The target is a DUF3859 domain-containing protein from Xanthomonadales, possibly a single domain of it.

Target sequence: MSSIPLAAIKWHDLPASDIRIAETGISLVIAPYNEASCSYEPRVLRITNAQTISFNMTGTVSAKDLSSMEISTFTYSTAPSGRITGTIGLLPGQAGFWELSFSDAQWELTDA

Starting minibinder: GLAVELIVPADAEVELETSPDGKTKTLTVTYASGKVVKVTVDNADLFDIDRDRVAGAEIFRISFSETRRAN

Every structure and effect on binding here is a prediction model's informed guess, and none has been measured.

We begin with two substitutions in the binder, alanine 3 to glutamate and valine 39 to serine. Ala3 pairs its backbone with the target's Ile19 and Ile21, and Val39 rests on the target's Phe55. The pair is predicted to impair binding severely, so the starting design remains our reference. No reliable complex emerges, perhaps because serine is a poor partner for a hydrophobic ring.

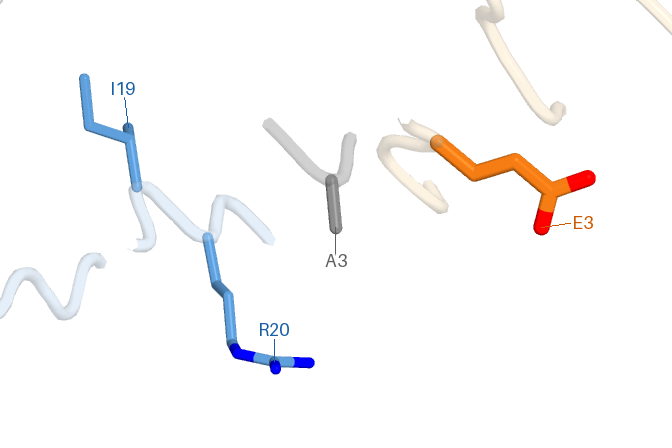
Alanine 3 to glutamate, overlaid on the reference pose, with the old side chain gray, the new one orange and target Ile19 and Arg20 blue. Each close-up shows one of several predicted models, with close polar atoms joined by dashes; a bond that most other predictions lack is treated as absent in the text.

Round two takes alanine 3 to asparagine, and lysine 38, backbone-paired with target Ile53 and Phe55, to leucine. By the model, this variant is less likely to bind. Both pairings survive and leucine adds contact with target Ser54, so the contacts don't explain the decline.

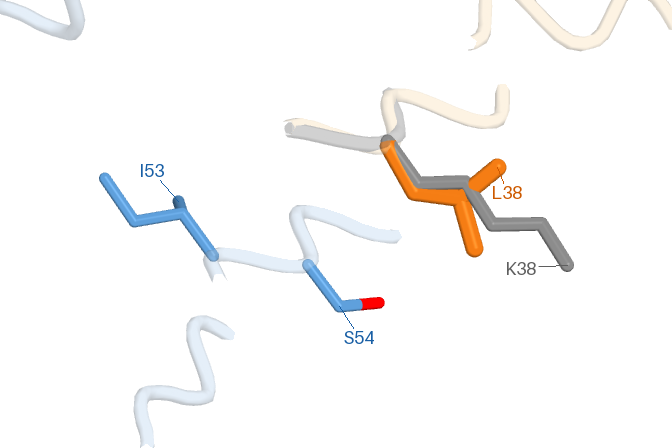
Lysine 38 to leucine, beside target Ile53 and Ser54.

Next come alanine 3 to tyrosine and tyrosine 31 to histidine, where Tyr31 lies against target Glu23. Predicted binding hardly changes, and we keep the reference. Tyr3 reaches target Arg20 while His31 only grazes target Thr24, so a gain may offset a loss.

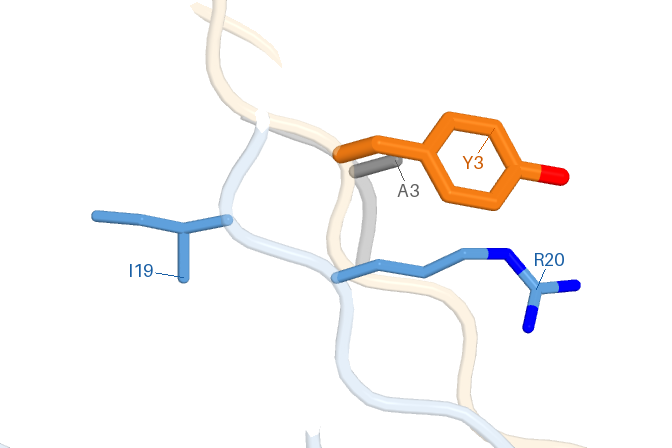
Alanine 3 to tyrosine, near target Ile19 and Arg20.

Round four changes glycine 34 to threonine and phenylalanine 64 to tyrosine. Gly34 brushes target Gln51, and Phe64 covers target Val61, Ser62, Ala63 and Leu66. The model finds binding far less likely. The binder docks differently, with Thr34 disengaged and Tyr64 hydrogen-bonded to target Glu23. The added hydroxyl may not suit the original, largely nonpolar patch.

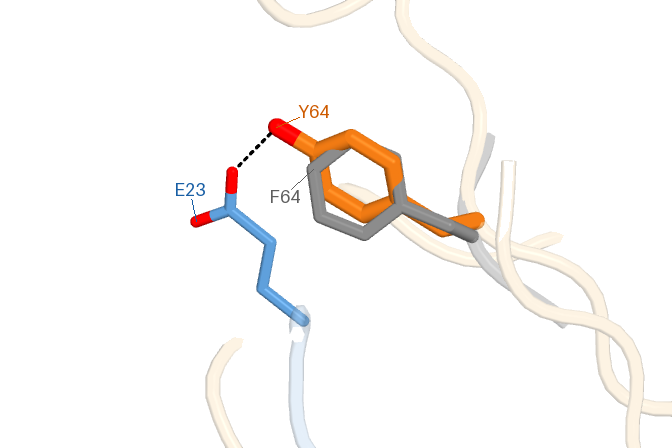
Phenylalanine 64 to tyrosine by target Glu23, with the old binder overlaid on the new pose.

Now we take glutamate 5 to glutamine and arginine 69 to serine. Glu5 pairs with the backbone of target Ile21, and Arg69 skims target Ala63. Together they are predicted to improve binding, and this becomes the reference. Gln5 keeps the pairing, Ser69 lightly meets target residues 61 to 63, and the binder's Ile7 gains a backbone hydrogen bond and packing with target Glu23. Removing a negative charge near that glutamate may help, though either substitution could be responsible.

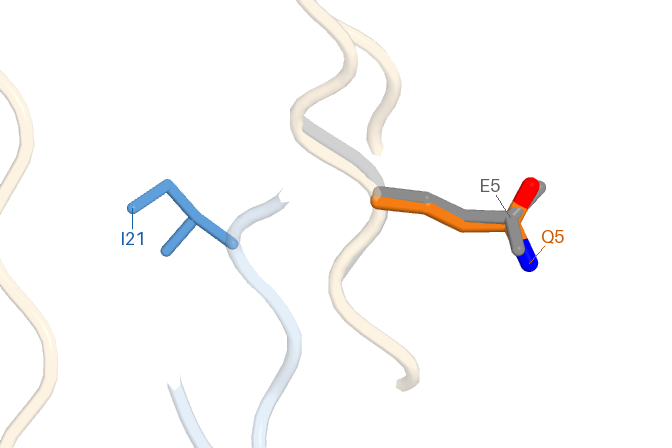
Glutamate 5 to glutamine, alongside target Ile21.

Round six combines leucine 2 to asparagine, leucine 6 to phenylalanine and tyrosine 31 to serine. On the target, Leu2 nestles among Ile19, Phe55 and Trp98, Leu6 touches Ala22, and Tyr31 touches Glu23. Predicted binding drops sharply. The model settles on no dependable arrangement, and a polar amide in that hydrophobic cluster is one likely cause.

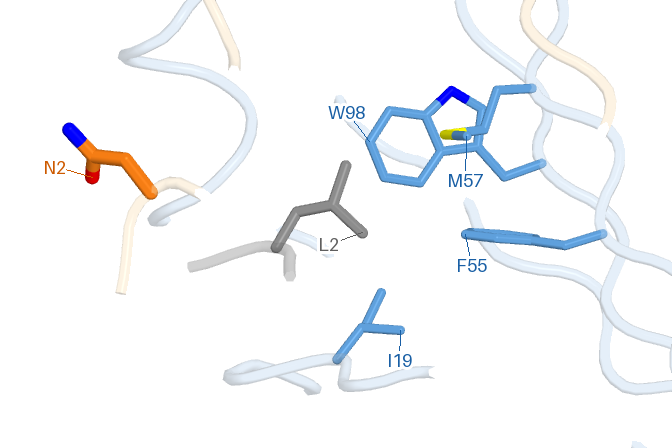
Leucine 2 to asparagine, overlaid on the reference pose among target Ile19, Phe55, Met57 and Trp98.

In round seven we have tyrosine 31 to phenylalanine, lysine 38 to glutamate and aspartate 42 to glycine. The first two sit by target Glu23 and Ile53 respectively, while Asp42 contacts target Met57, Thr58 and Gly59. The variant is about as likely to bind, by the model, and is set aside. Phe31 still meets Glu23, Glu38 hydrogen-bonds to target Ser54, and Gly42 retains only the backbone pairing with Met57. The Tyr31 hydroxyl and the Asp42 side chain look dispensable in this combination.

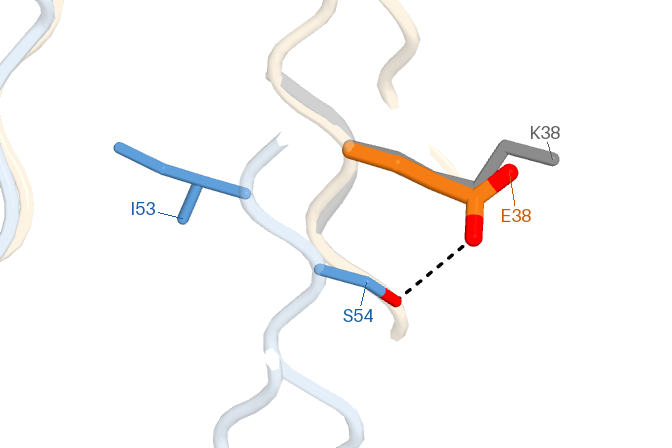
Lysine 38 to glutamate, beside target Ile53 and Ser54.

Then come lysine 35 to asparagine, valine 41 to phenylalanine and asparagine 43 to alanine. Lys35 leans on target Gln51, Val41 on target Met57, and Asn43 grazes target Gly59 and Thr60. These are predicted to impair binding badly. Phe41 still meets Met57, but Asn35 moves to target Glu23, Ala43 loses touch, and the binder's first two residues leave target Ile19. The larger ring may force this shift.

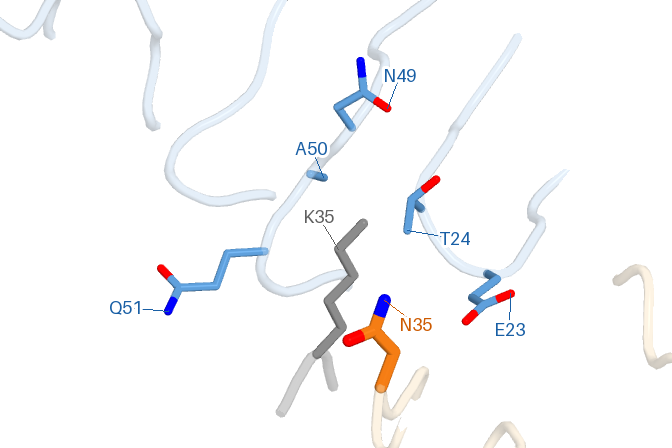
Lysine 35 to asparagine, near target Glu23, Thr24 and Gln51.

Round nine tries lysine 35 to methionine, valine 39 to alanine and serine 69 to tryptophan, at positions facing target Gln51, Phe55 and residues 61 to 63 respectively. Binding becomes much less likely in the model. Met35 finds target Glu23 and Ile53, Trp69 has no lasting partner, and Ala39 scarcely reaches Phe55. As in round one, shrinking Val39 may leave a gap.

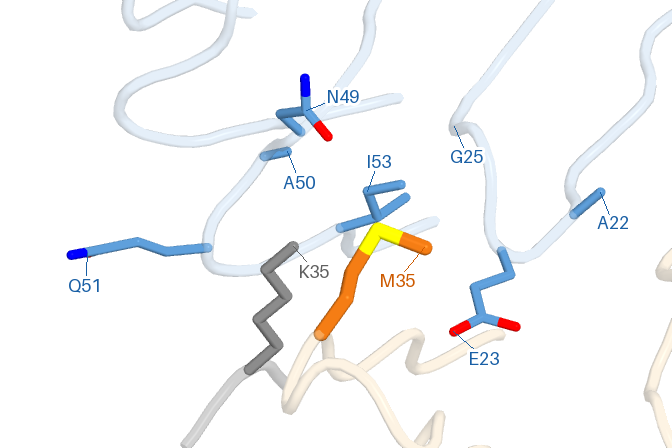
Lysine 35 to methionine, near target Glu23, Gln51 and Ile53.

We move to valine 36 to glutamate and aspartate 42 to tyrosine. Val36 is backbone-paired with target Gln51 and Ile53, and Asp42 holds target residues 57 to 59. The prediction is impaired binding. Tyr42 lies on target Asn56 and Thr58, but the binder shifts, losing the bonds to Gln51 and Gly59 and its N-terminal hold. The new packing apparently cannot compensate.

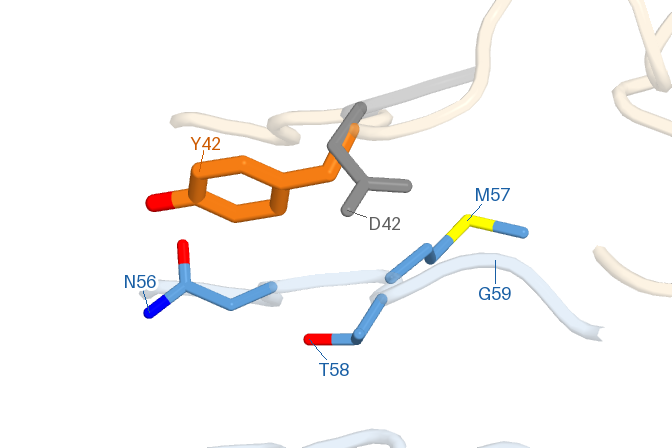
Aspartate 42 to tyrosine, along target Asn56 to Gly59.

Round eleven brings leucine 2 to isoleucine, lysine 35 to serine and phenylalanine 47 to tryptophan. Leu2 fills the target's hydrophobic cluster, Lys35 meets target Gln51, and Phe47 sits on target Met57. By the model, the result is far less likely to bind. Trp47 extends to target Trp98, Ser35 makes only faint contact, and Ile2 leaves the cluster, merely brushing target Leu66. Shape probably matters here as well as hydrophobicity.

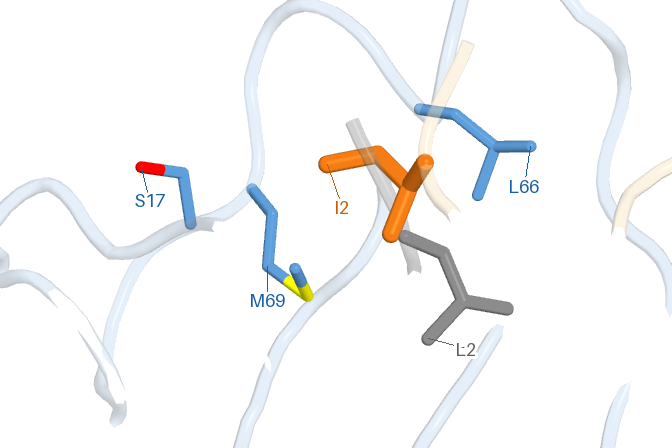
Leucine 2 to isoleucine near target Ser17, Leu66 and Met69, with the old binder overlaid on the new pose.

Next are isoleucine 7 to arginine, lysine 35 to alanine and lysine 38 to glutamine, at positions contacting target Glu23, Gln51 and the Ile53–Phe55 backbone respectively. Predicted binding stays level, and the reference stands. Arg7 and Gln38 preserve their backbone bonds, while Ala35 makes only light contact. Lys35 thus seems nonessential, which points toward its companion substitutions in the earlier losses.

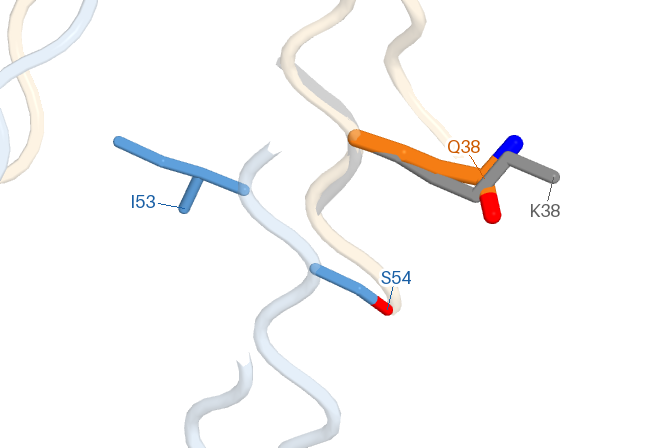
Lysine 38 to glutamine, beside target Ile53 and Ser54.

Round thirteen takes valine 36 to glutamate again, with leucine 46 to tyrosine and phenylalanine 47 to tyrosine. On the target, Val36 pairs with Gln51 and Ile53, Leu46 touches Thr60 and Val61, and Phe47 touches Met57. The set is predicted to impair binding. Glu36 stays paired, but the binder shifts, Tyr46 keeps only Thr60, and Tyr47 disengages. A hydroxyl may be unwelcome beside the methionine.

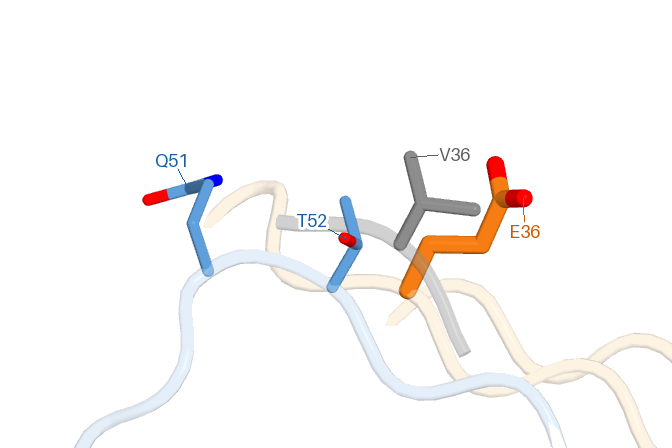
Valine 36 to glutamate, beside target Gln51 and Thr52.

Now consider asparagine 43 to leucine, phenylalanine 47 to glutamate and asparagine 71 to serine. Phe47 covers target Met57, whereas the asparagines only skim target loops, near Gly59 and Ser62 respectively. Prospects for binding fall steeply in the model. The binder shifts, and none of the new residues holds a contact. A charge replacing the ring on Met57 is the likeliest cause.

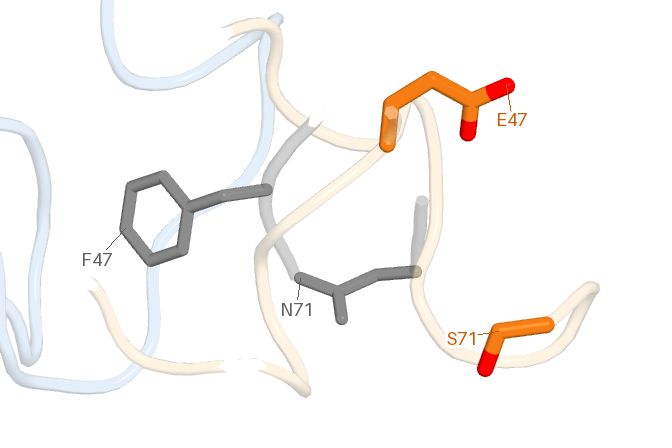
Asparagine 71 to serine and phenylalanine 47 to glutamate, with the old binder overlaid on the new pose and no target residue close enough to draw.

Round fifteen changes glycine 1 to serine, leucine 6 to glutamine and valine 36 to glutamine. Gly1 is backbone-bonded to target Asp18 and Ile19, Leu6 touches target Ala22, and Val36 pairs with target Gln51 and Ile53. This variant is more likely to bind, by the model, and takes over as the reference. Ser1 hydrogen-bonds to Asp18, Gln36 stays paired, and Gln6 bonds to the backbone of target Glu23, as does the binder's Gln5. Neutral polar groups plausibly suit these edges, though the three share the credit.

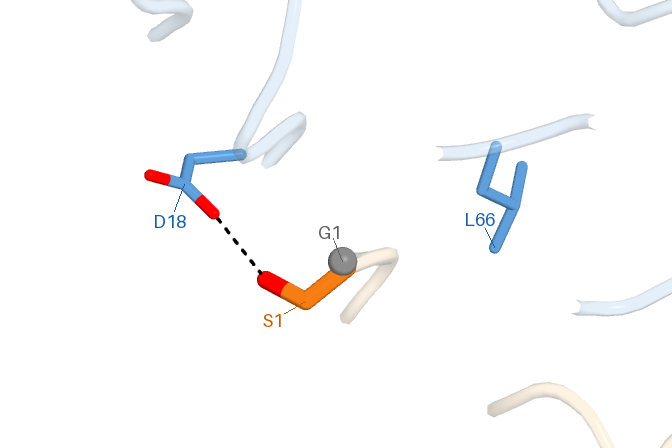
Glycine 1 to serine, near target Asp18 and Leu66.

From there we try valine 4 to asparagine and phenylalanine 64 to glutamate. Val4 rests on target Ile21, and Phe64 spans the target's Val61–Leu66 patch and Trp98. The predicted impairment is large. Both new residues lose contact and the binder slides, presumably because two hydrophobic anchors have turned polar.

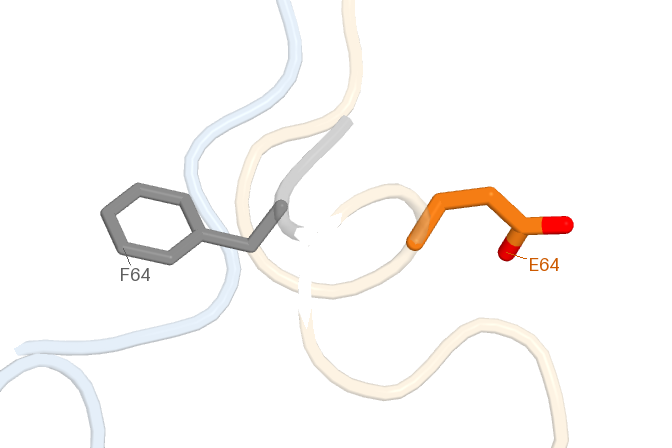
Phenylalanine 64 to glutamate, with the old binder overlaid on the new pose and no target residue close enough to draw.

Round seventeen pairs isoleucine 7 to valine with tyrosine 31 to asparagine. Both old residues lie against target Glu23, and Tyr31 also reaches target Thr24. The model rates binding far less likely and offers no trustworthy complex. Position 31 may need a ring, since histidine and phenylalanine were tolerated while serine and asparagine accompany steep losses.

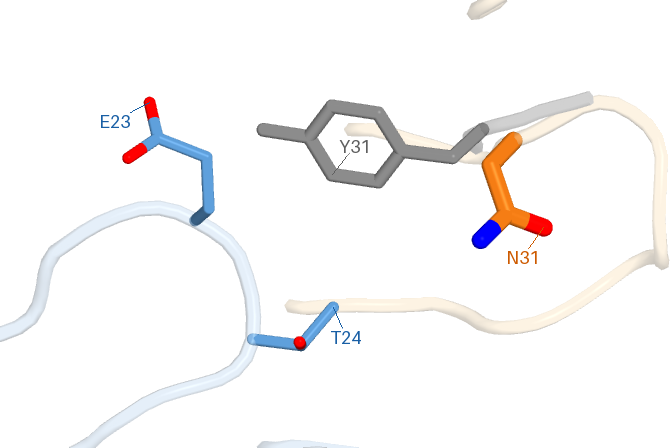
Tyrosine 31 to asparagine, overlaid on the reference pose by target Glu23 and Thr24.

Then we have alanine 3 to proline and glycine 34 to isoleucine, whose backbones bond to target Ile19 and Ile21, and to target Gln51, respectively. They are predicted to impair binding drastically, with no convincing pose. Proline lacks the amide hydrogen that strand pairing uses, and a branched residue may not adopt glycine's conformation.

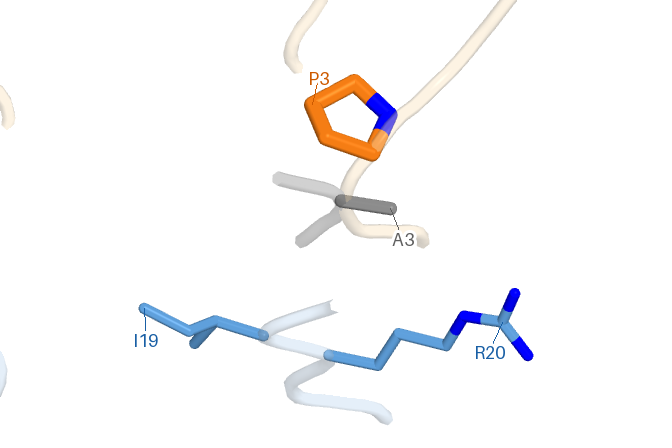
Alanine 3 to proline, overlaid on the reference pose by target Ile19 and Arg20.

Round nineteen takes isoleucine 7 to phenylalanine and valine 37 to threonine. Ile7 holds target Glu23, and Val37 sits between target Thr24 and Ile53. Binding is much less likely, by the model. Phe7 now pairs with target Ile21, Thr37 touches Ile21 and Ile53, and the N-terminus leaves target Asp18 and Ile19. The binder's first strand seems to have slipped out of register.

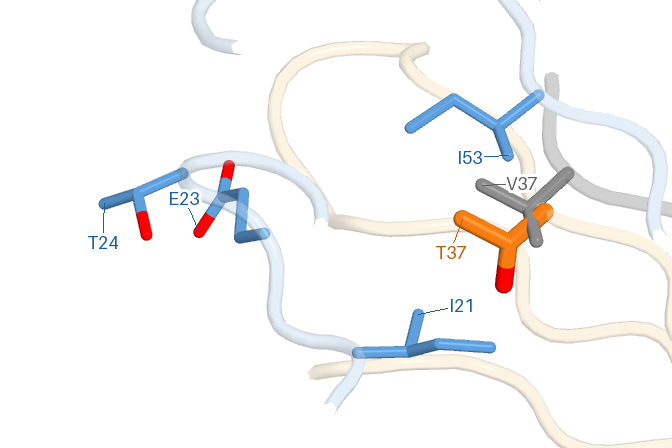
Valine 37 to threonine, among target Ile21, Glu23, Thr24 and Ile53.

The best design overall comes from round fifteen and carries Ser1, Gln5, Gln6, Gln36 and Ser69. Its interface is confidently modelled, and it is predicted to bind better than the start.

Final minibinder: SLAVQQIVPADAEVELETSPDGKTKTLTVTYASGKQVKVTVDNADLFDIDRDRVAGAEIFRISFSETRSAN

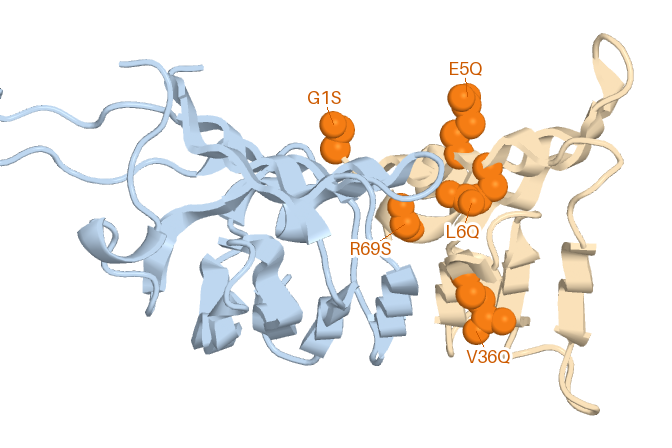
The final complex, with the target pale blue, the binder pale orange and the side chains that differ from the start as orange spheres.

What the predictions favor is a binder that pairs with two target strands, using residues 1 to 7 along target Asp18 to Glu23 and residues 34 to 42 along target Gln51 to Gly59. They favor keeping the binder's hydrophobic core of contacts: Leu2 among target Ile19, Phe55 and Trp98, Val4 on Ile21, Val37 on Ile53, Val39 on Phe55, Val41 and Phe47 on Met57, and Phe64 on the Val61–Leu66 patch. Neutral polar side chains suit binder positions 1, 5, 6, 36 and 69, and a ring suits 31, while 35 and 38 allow some variety. They discourage polar or reshaped hydrophobic anchors, proline in a paired strand, branching at 34 and glutamate at 36. Because substitutions always came in groups, each of these preferences is an inference.